The target is a resolvase from Bacillota, possibly a single domain of it: MTTEELYELQEDGNLGYACVYKKGDNGIHTDYMFPMTAENIANFIGKNAYTADKIIMTDMCDRLICESIYGGFIMTCPNQKLCRDIIPHLAPIQQGEKEPKDFPVATREEMEALWHSEEEAVMQAEFRML

The starting nanobody, numbered sequentially along its chain, is: EVKLVESGGGLVQPGGSLRLSCAASGSISSFRIMGWYRQTPGKQRDLVADIFRSGYTVYGDSVKGRFTISRDNTKNTVYLQMNSLKPEDTAVYYCYGYRRQGDDYWGQGTQVTVSS

Predicted structure:
Amino acid sequence: MTTEELYELQEDGNLGYACVYKKGDNGIHTDYMFPMTAENIANFIGKNAYTADKIIMTDMCDRLICESIYGGFIMTCPNQKLCRDIIPHLAPIQQGEKEPKDFPVATREEMEALWHSEEEAVMQAEFRML
Amino acid sequence: EVKLVESGGGLVQPGGSLRLSCAASGSISSFRIMGWYRQTPGKQRDLVADIFRSGYTVYGDSVKGRFTISRDNTKNTVYLQMNSLKPEDTAVYYCYGYRRQGDDYWGQGTQVTVSS
């Protein structure tokens, strides 16, 4: 995903963080960034189901969108509509009927590019606080 | 540039309690995650608890239900309340601060020893 694409997604207000706590990493998290749609959340959970202890997905202000444990068999989603919308996408993956779909996910390097762009603009005090 | 200084460690009997504090030299309001990690000799550092800026918490499995992390942005301080302590909790406890990728901070650590 390009820096320009990330910037456009951020302006749409749908962009969020996924913090993955992988098995064997002793609690060190790896961060990812993508639009927090029900389909994307389900595919991300499914893709990491066997390697992650837990996945914490938040908005850009670090408010919880969804916590996933045991490949999403235990989910905490404050937005009940979102929780219901995730299930039809996730359940077939959990049952082995469907493979998780690939979708654009920002890596550490792409997120760093976004941060540099914001710093060059010298404009986003609240973004630095995120 | 922010410095993190832990306090409150010490010797305690099994079943006892301790409260750790982590004082920051500057504002922690911009830190996305504050946390506590622990390490025993010869092992890697393990997650004890993370707390997000929003107040959402993540705990290591071995401490869930016994330990509570809290965060006071007005005092630039993070706390760890440790209850029902076990000998297995003996470790050096480190305060952790995370603003964004490539911008994280560690304290110097405080020893907690659980022994009869």

Every structure and effect on binding here is a computed estimate, and none has been measured.

What happens with Ser54Asn, where the binder's CDR2 serine hydrogen-bonds to the backbone of target Asp62 and rests against Arg63? The predicted loss is large. The variant has no reliable placement on the target, perhaps because asparagine is too bulky so close to this loop.

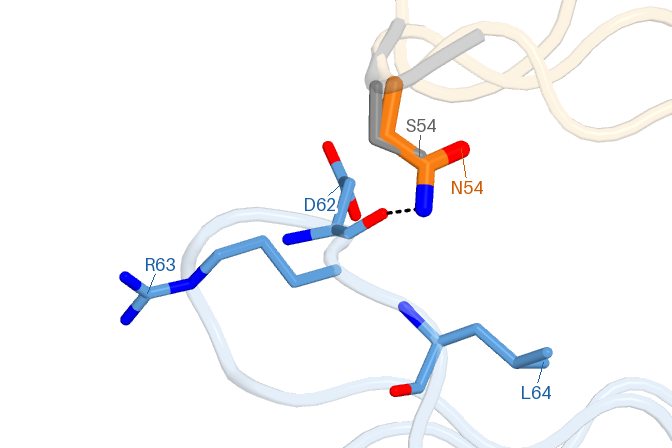
Ser54Asn beside target Asp62, Arg63 and Leu64, with the old side chain gray, the new one orange and target residues blue. The close-ups each come from a single predicted structure, whose polar contacts are dashed; the text counts only contacts that most of the models share.

How does Arg32Tyr fare in CDR1? The arginine lies against target Tyr17 and Asp62 and forms salt bridges with Asp31 and Asp62. The modelled interaction gets much weaker, and its geometry becomes uncertain. Tyrosine is neutral, so losing the charge that matched those aspartates is a likely cause.

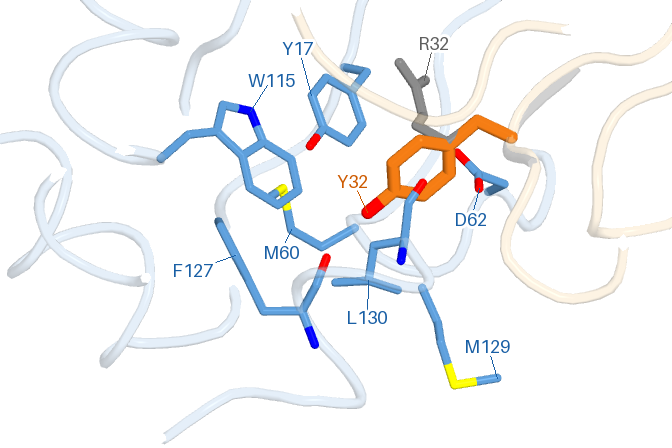
Arg32Tyr with target Tyr17, Met60, Asp62 and Trp115.

What about Gly102Asp, at a CDR3 glycine that only grazes target Arg108? Predicted affinity is lower. The aspartate brushes Arg108 and Glu112 without forming a salt bridge, while binder Arg32 gains a hydrogen bond to target Thr58. The contacts explain little, though the loop may need glycine's flexibility.

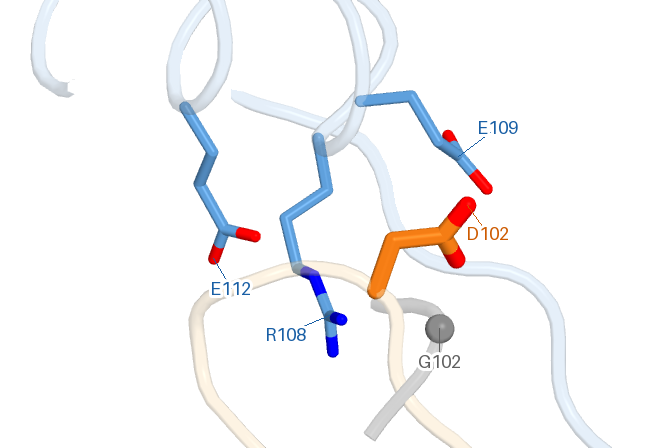
Gly102Asp near target Arg108, Glu109 and Glu112.

Binder Arg53, in CDR2, leans on target Asp62 and forms a salt bridge with it, so what does Arg53Ile do? It is predicted to impair binding severely. No dependable pose emerges, probably because a hydrocarbon side chain has nothing to offer the aspartate's charge.

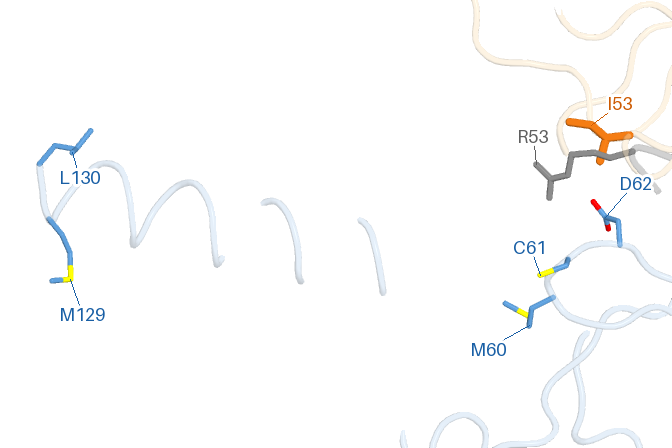
Arg53Ile beside target Met60, Cys61 and Asp62.

What follows from Ser29Gly/Asp50Glu/Tyr56Phe/Tyr59His? Binder Ser29 has no steady partner, Asp50 hydrogen-bonds to target Tyr21, and Tyr59 skims target Lys54. Binder Tyr56 covers target Ile56, Leu64 and Glu67, hydrogen-bonding to the glutamate. The combination comes out far behind in the prediction, with no trustworthy pose. Removing the Tyr56 hydroxyl or lengthening Asp50 could disrupt hydrogen bonds, but no edit can be singled out.

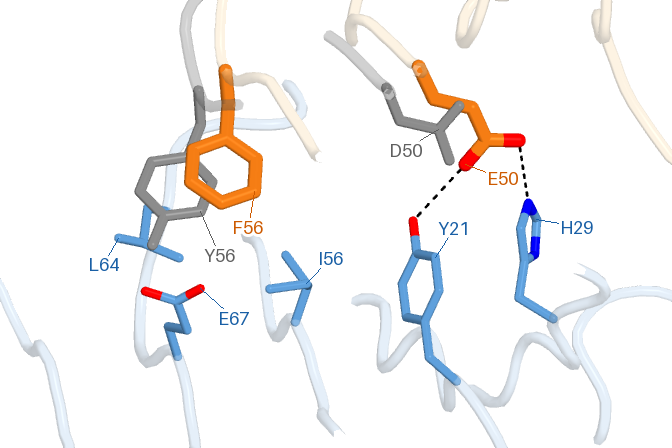
Tyr56Phe and Asp50Glu with target Tyr21, Ile56, Leu64 and Glu67.

What does Ser54Gly do at the serine that touches target Arg63 and bonds to the Asp62 backbone? It brings a predicted gain and becomes the best design so far. Glycine makes a backbone-to-backbone hydrogen bond with Asp62. Taken with the asparagine result, this suggests a tight spot where having no side chain lets the main chains meet.

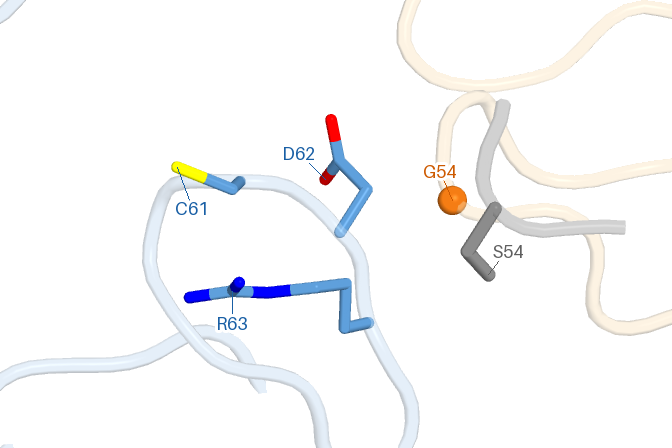
Ser54Gly beside target Cys61, Asp62 and Arg63.

With Gly54 in place, binder Gln101 in CDR3 hydrogen-bonds to the backbone of target Asp31, so how does Gln101Pro compare? Predicted affinity is essentially unchanged, and the edit is not kept. Proline sits against target Met111 and Glu112, binder Arg53 bonds to the backbone of target Met60, and binder Asp104 pairs with target Arg108. These contacts may simply offset the lost hydrogen bond.

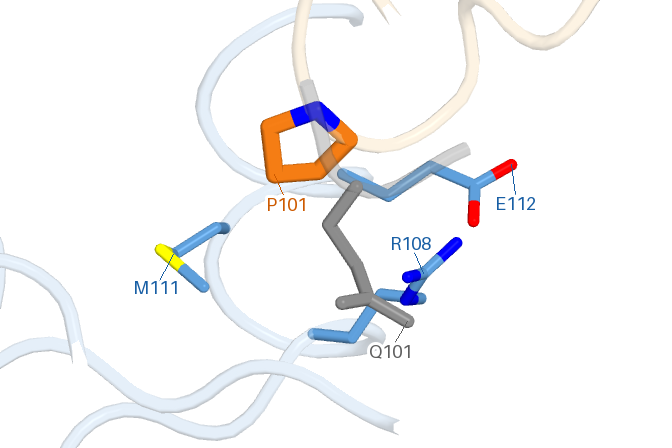
Gln101Pro near target Arg108, Met111 and Glu112.

What is the effect of Phe52Gly, where the binder's CDR2 ring lies across target Cys19, Ile56 and Thr58? The modelled interaction weakens sharply, leaving no well-defined complex. Removing the ring probably opens a cavity over this largely nonpolar patch of strands.

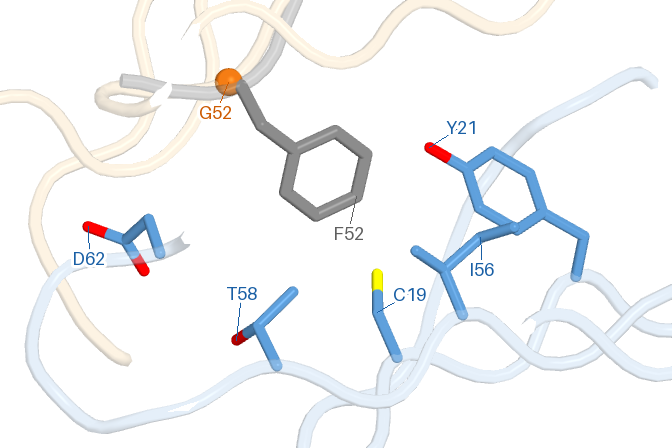
Phe52Gly over target Cys19, Tyr21, Ile56 and Thr58.

How does Arg32Met compare with the arginine that touches target Tyr17 and bridges Asp31 and Asp62? It comes out behind in the prediction. Methionine still contacts Tyr17 and Asp62, but the salt bridges vanish. Among other shifts, binder Gly54 loses its backbone bond, and binder Asp61 approaches the like-charged target Asp53. A long, flexible chain seems to replace arginine's shape without replacing its electrostatic contribution.

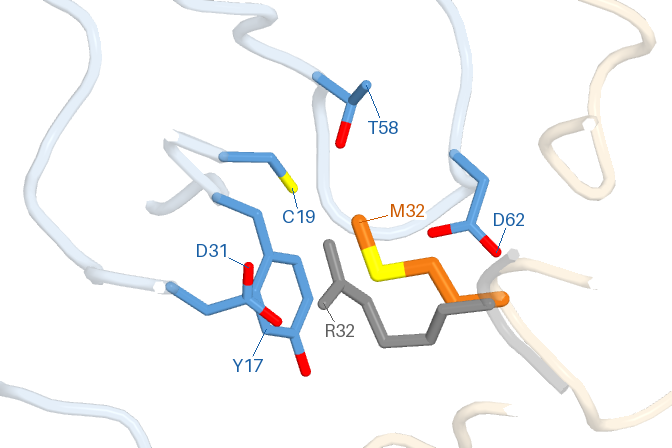
Arg32Met with target Tyr17, Asp31 and Asp62.

What comes of Tyr96Leu, at a CDR3 tyrosine that only just reaches target His29? Predicted binding stays about level, so the tyrosine remains. Leucine makes no lasting contact, suggesting that this position contributes little in the present pose.

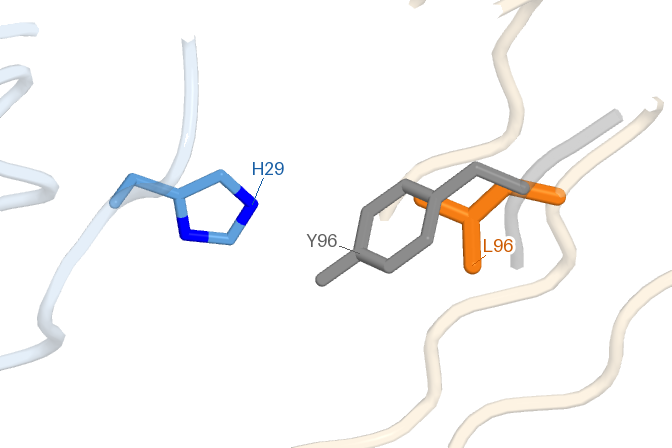
Tyr96Leu near target His29.

And Arg53Leu, at the arginine that packs and pairs with target Asp62? The result is a large predicted loss. Leucine still touches Asp62, but the salt bridge is gone, as is the backbone bond from neighbouring binder Gly54. As with isoleucine, nonpolar bulk appears to be a poor substitute for positive charge.

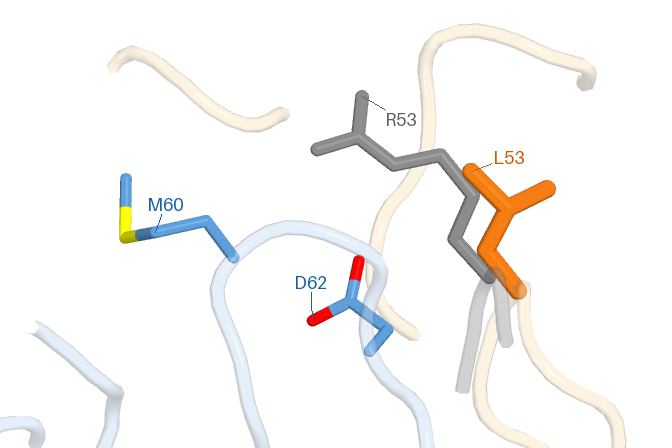
Arg53Leu beside target Met60 and Asp62.

What does Gly102Ala change, given the glycine's faint contact with target Arg108? The modelled interaction gets weaker. Alanine scarcely reaches Arg108 and Glu112. Binder Arg32 gains a hydrogen bond to target Thr58 but loses its salt bridge to Asp31, and binder Gly54 loses its backbone bond, although binder Asp104 pairs with target Arg108. Since both alanine and aspartate fall behind, glycine may permit a loop shape that suits the wider interface.

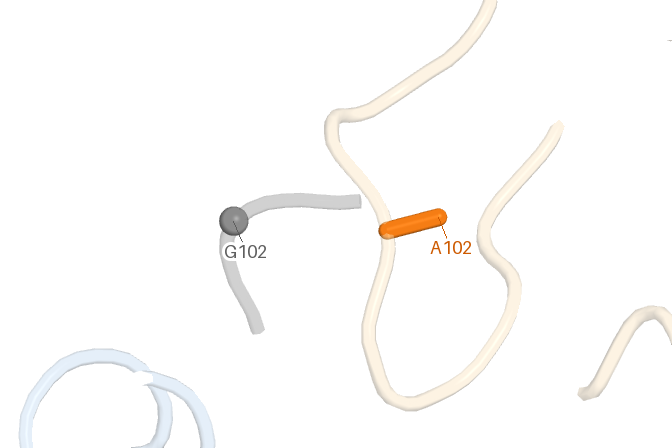
Gly102Ala, with no target residue near enough to be drawn.

Where does Ile33Tyr/Phe52Leu/Tyr96Gly/Arg100Leu land? Binder Ile33 rests on target His29, which Tyr96 grazes, and Phe52 covers target Cys19, Ile56 and Thr58. Binder Arg100 lies on target Trp115 and pairs with Glu119. Predicted affinity is much lower. Tyr33 reaches target Cys19 and His29, but Leu52 only skims the strands, Gly96 has no steady partner, and Leu100 trades the helix for target Tyr17. Binder Tyr37 and Gly54 also lose hydrogen bonds. Thinner packing and the missing salt bridge are plausible causes that this trial cannot separate.

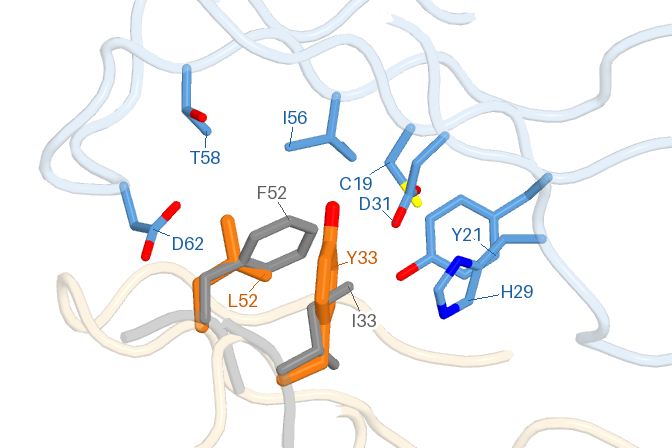
Phe52Leu and Ile33Tyr with target Cys19, His29, Ile56 and Thr58.

What happens when Arg32Leu replaces the side chain that meets target Tyr17, Asp31 and Asp62? Binding is predicted to be greatly impaired, and the binder's placement is unresolved. Each uncharged replacement tried here falls behind. Methionine does so least, perhaps because it best mimics arginine's long, unbranched stem.

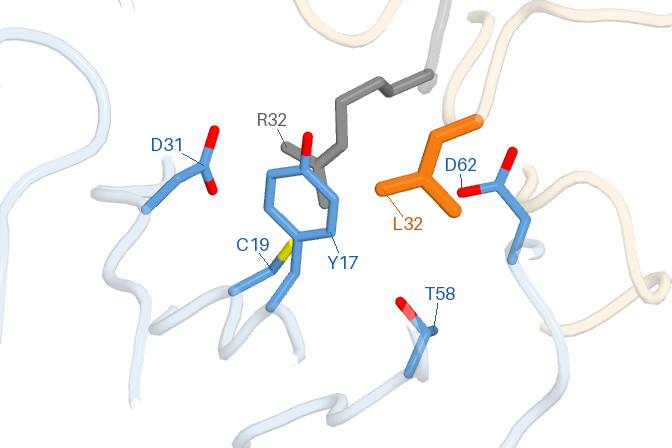
Arg32Leu with target Tyr17, Asp31 and Asp62.

Binder Val58, in CDR2, sits against target Tyr21, Lys54 and Ile56, so what does Val58Leu do? It is predicted to improve binding, and joins Gly54 in the best design so far. Leucine keeps Tyr21 and Lys54 but gives up Ile56, while binder Tyr37 now packs against target Ile28. The longer side chain may seat the binder better, though the contacts do not settle why.

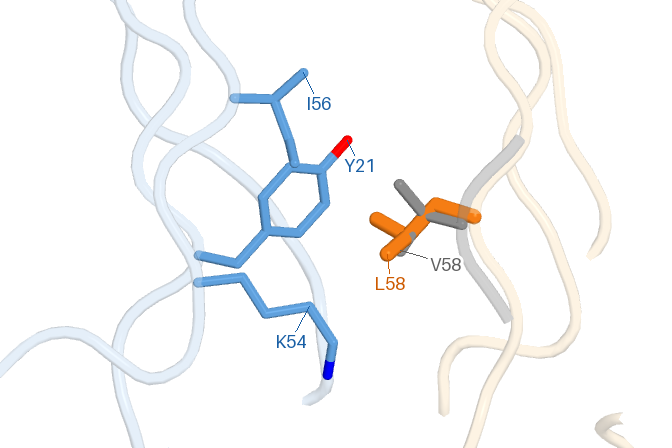
Val58Leu against target Tyr21, Lys54 and Ile56.

What is the outcome of Arg32Tyr/Ile33Leu/Asp50Trp/Arg53His? Binder Arg32 bridges target Asp31 and Asp62, Ile33 touches target His29, Asp50 bonds to target Tyr21, and Arg53 pairs with target Asp62. The predicted loss is severe, and no credible arrangement appears. Arg32Tyr alone was already very costly, so this says little about the other edits, although replacing both arginines probably leaves Asp62 without a charged partner.

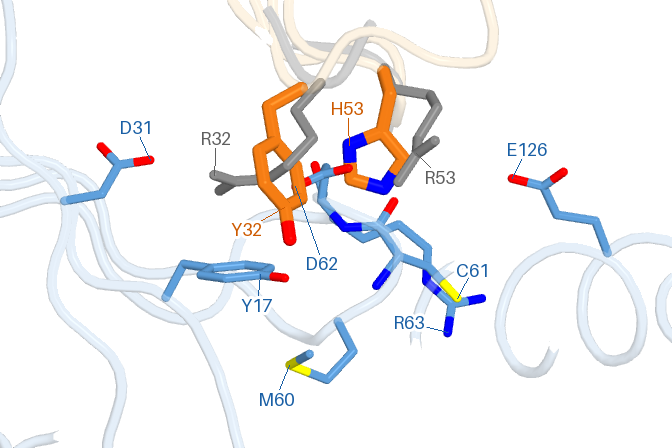
Arg32Tyr and Arg53His with target Tyr17, Asp31 and Asp62.

How does Ser30Arg/Gly54Ser/Leu58Val/Gln101Phe perform? Binder Ser30 brushes target Glu119, Gly54 bonds to the backbone of target Asp62, and Leu58 contacts target Tyr21 and Lys54. Binder Gln101 bonds to the backbone of target Asp31 and touches Arg108. The modelled interaction gets far weaker. Ser54 and Val58 resume their original contacts, Arg30 finds no steady partner, Phe101 hardly reaches target Glu112, and binder Tyr56 stops packing on target Glu67. Undoing both earlier gains probably contributes, but each edit's share is unknown.

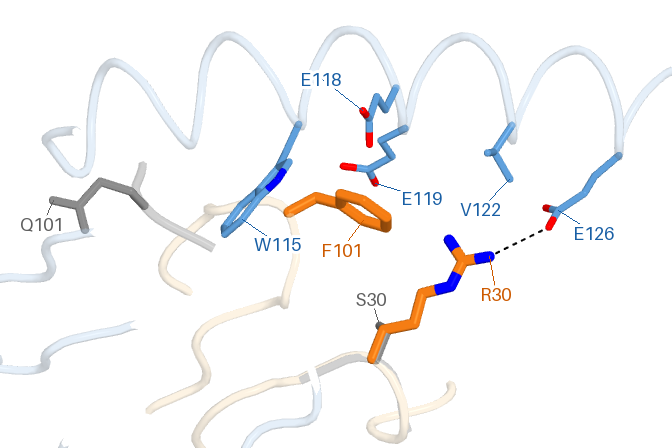
Gln101Phe and Ser30Arg near target Trp115, Glu118 and Glu119.

What does Ser30Arg/Tyr98His/Arg99Tyr/Gln101Pro yield? Binder Ser30 skims target Glu119, Tyr98 lies against target His29 and Asp31 and hydrogen-bonds to the latter, and Arg99 has no steady contact. Binder Gln101 meets target Arg108 and the Asp31 backbone. The set comes out ahead in the prediction and is kept. His98 retains His29 and the Asp31 bond, Pro101 nestles among target Tyr17, Asp31, Met111 and Trp115, and neither Arg30 nor Tyr99 engages the target steadily. Binder Asp46, Arg53 and Tyr96 gain contacts with target Asn26, Met60 and Ile28 respectively, while binder Tyr37 loses its bond to target Gly27. Proline alone made no difference earlier, so its snug fit may depend on the surrounding edits, and none can take sole credit.

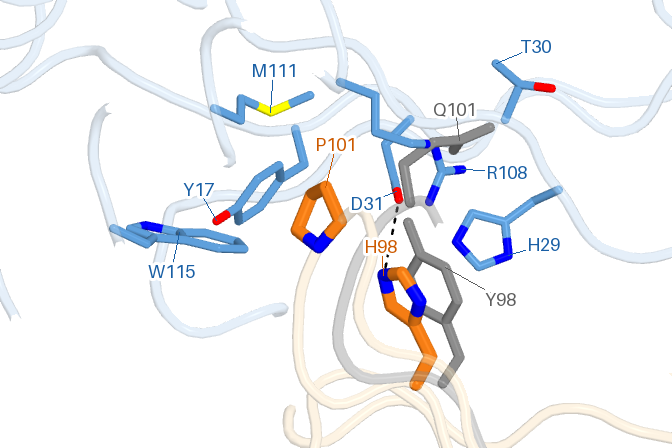
Gln101Pro and Tyr98His with target Tyr17, His29, Asp31, Met111 and Trp115.

The best design overall carries Ser30Arg/Ser54Gly/Val58Leu/Tyr98His/Arg99Tyr/Gln101Pro. Its interface is confidently modelled, and its predicted affinity is far higher than that of the starting nanobody.

Its sequence is: EVKLVESGGGLVQPGGSLRLSCAASGSISRFRIMGWYRQTPGKQRDLVADIFRGGYTLYGDSVKGRFTISRDNTKNTVYLQMNSLKPEDTAVYYCYGHYRPGDDYWGQGTQVTVSS

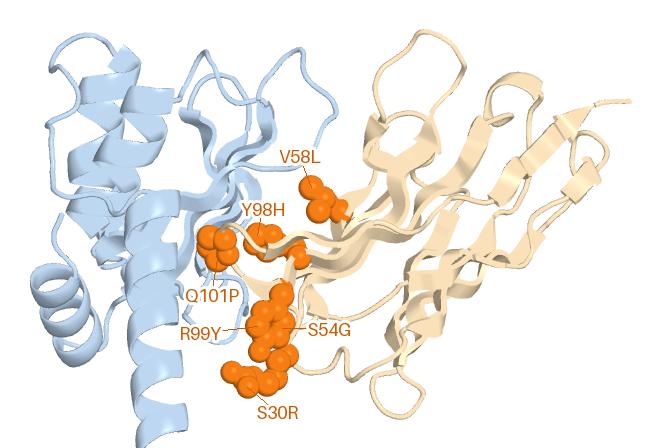
The whole final complex, with the target pale blue, the binder pale orange and side chains that differ from the start as orange spheres.

So what does this target want from a binder? The predictions favor positive charge facing its Asp31 and Asp62, supplied by binder Arg32 and Arg53, with glycine at position 54 so that the backbone can bond to Asp62. Over the target's strands, they favor the ring of Phe52 on Cys19, Ile56 and Thr58, and leucine over valine at binder position 58, against Tyr21 and Lys54.

The best design also retains hydrogen bonds from binder Asp50 to target Tyr21 and from binder Tyr56 to target Glu67, along with the salt bridge from binder Arg100 to target Glu119, though none was tested alone. In CDR3, the predictions favor keeping Gly102, and they support His98 and Pro101 as part of a combination, with the proline tucked beside target Tyr17, Met111 and Trp115.

They argue against uncharged replacements for Arg32 or Arg53, stripping the ring from position 52, and adding side chains at positions 54 or 102, even though Gly102 hardly meets the target.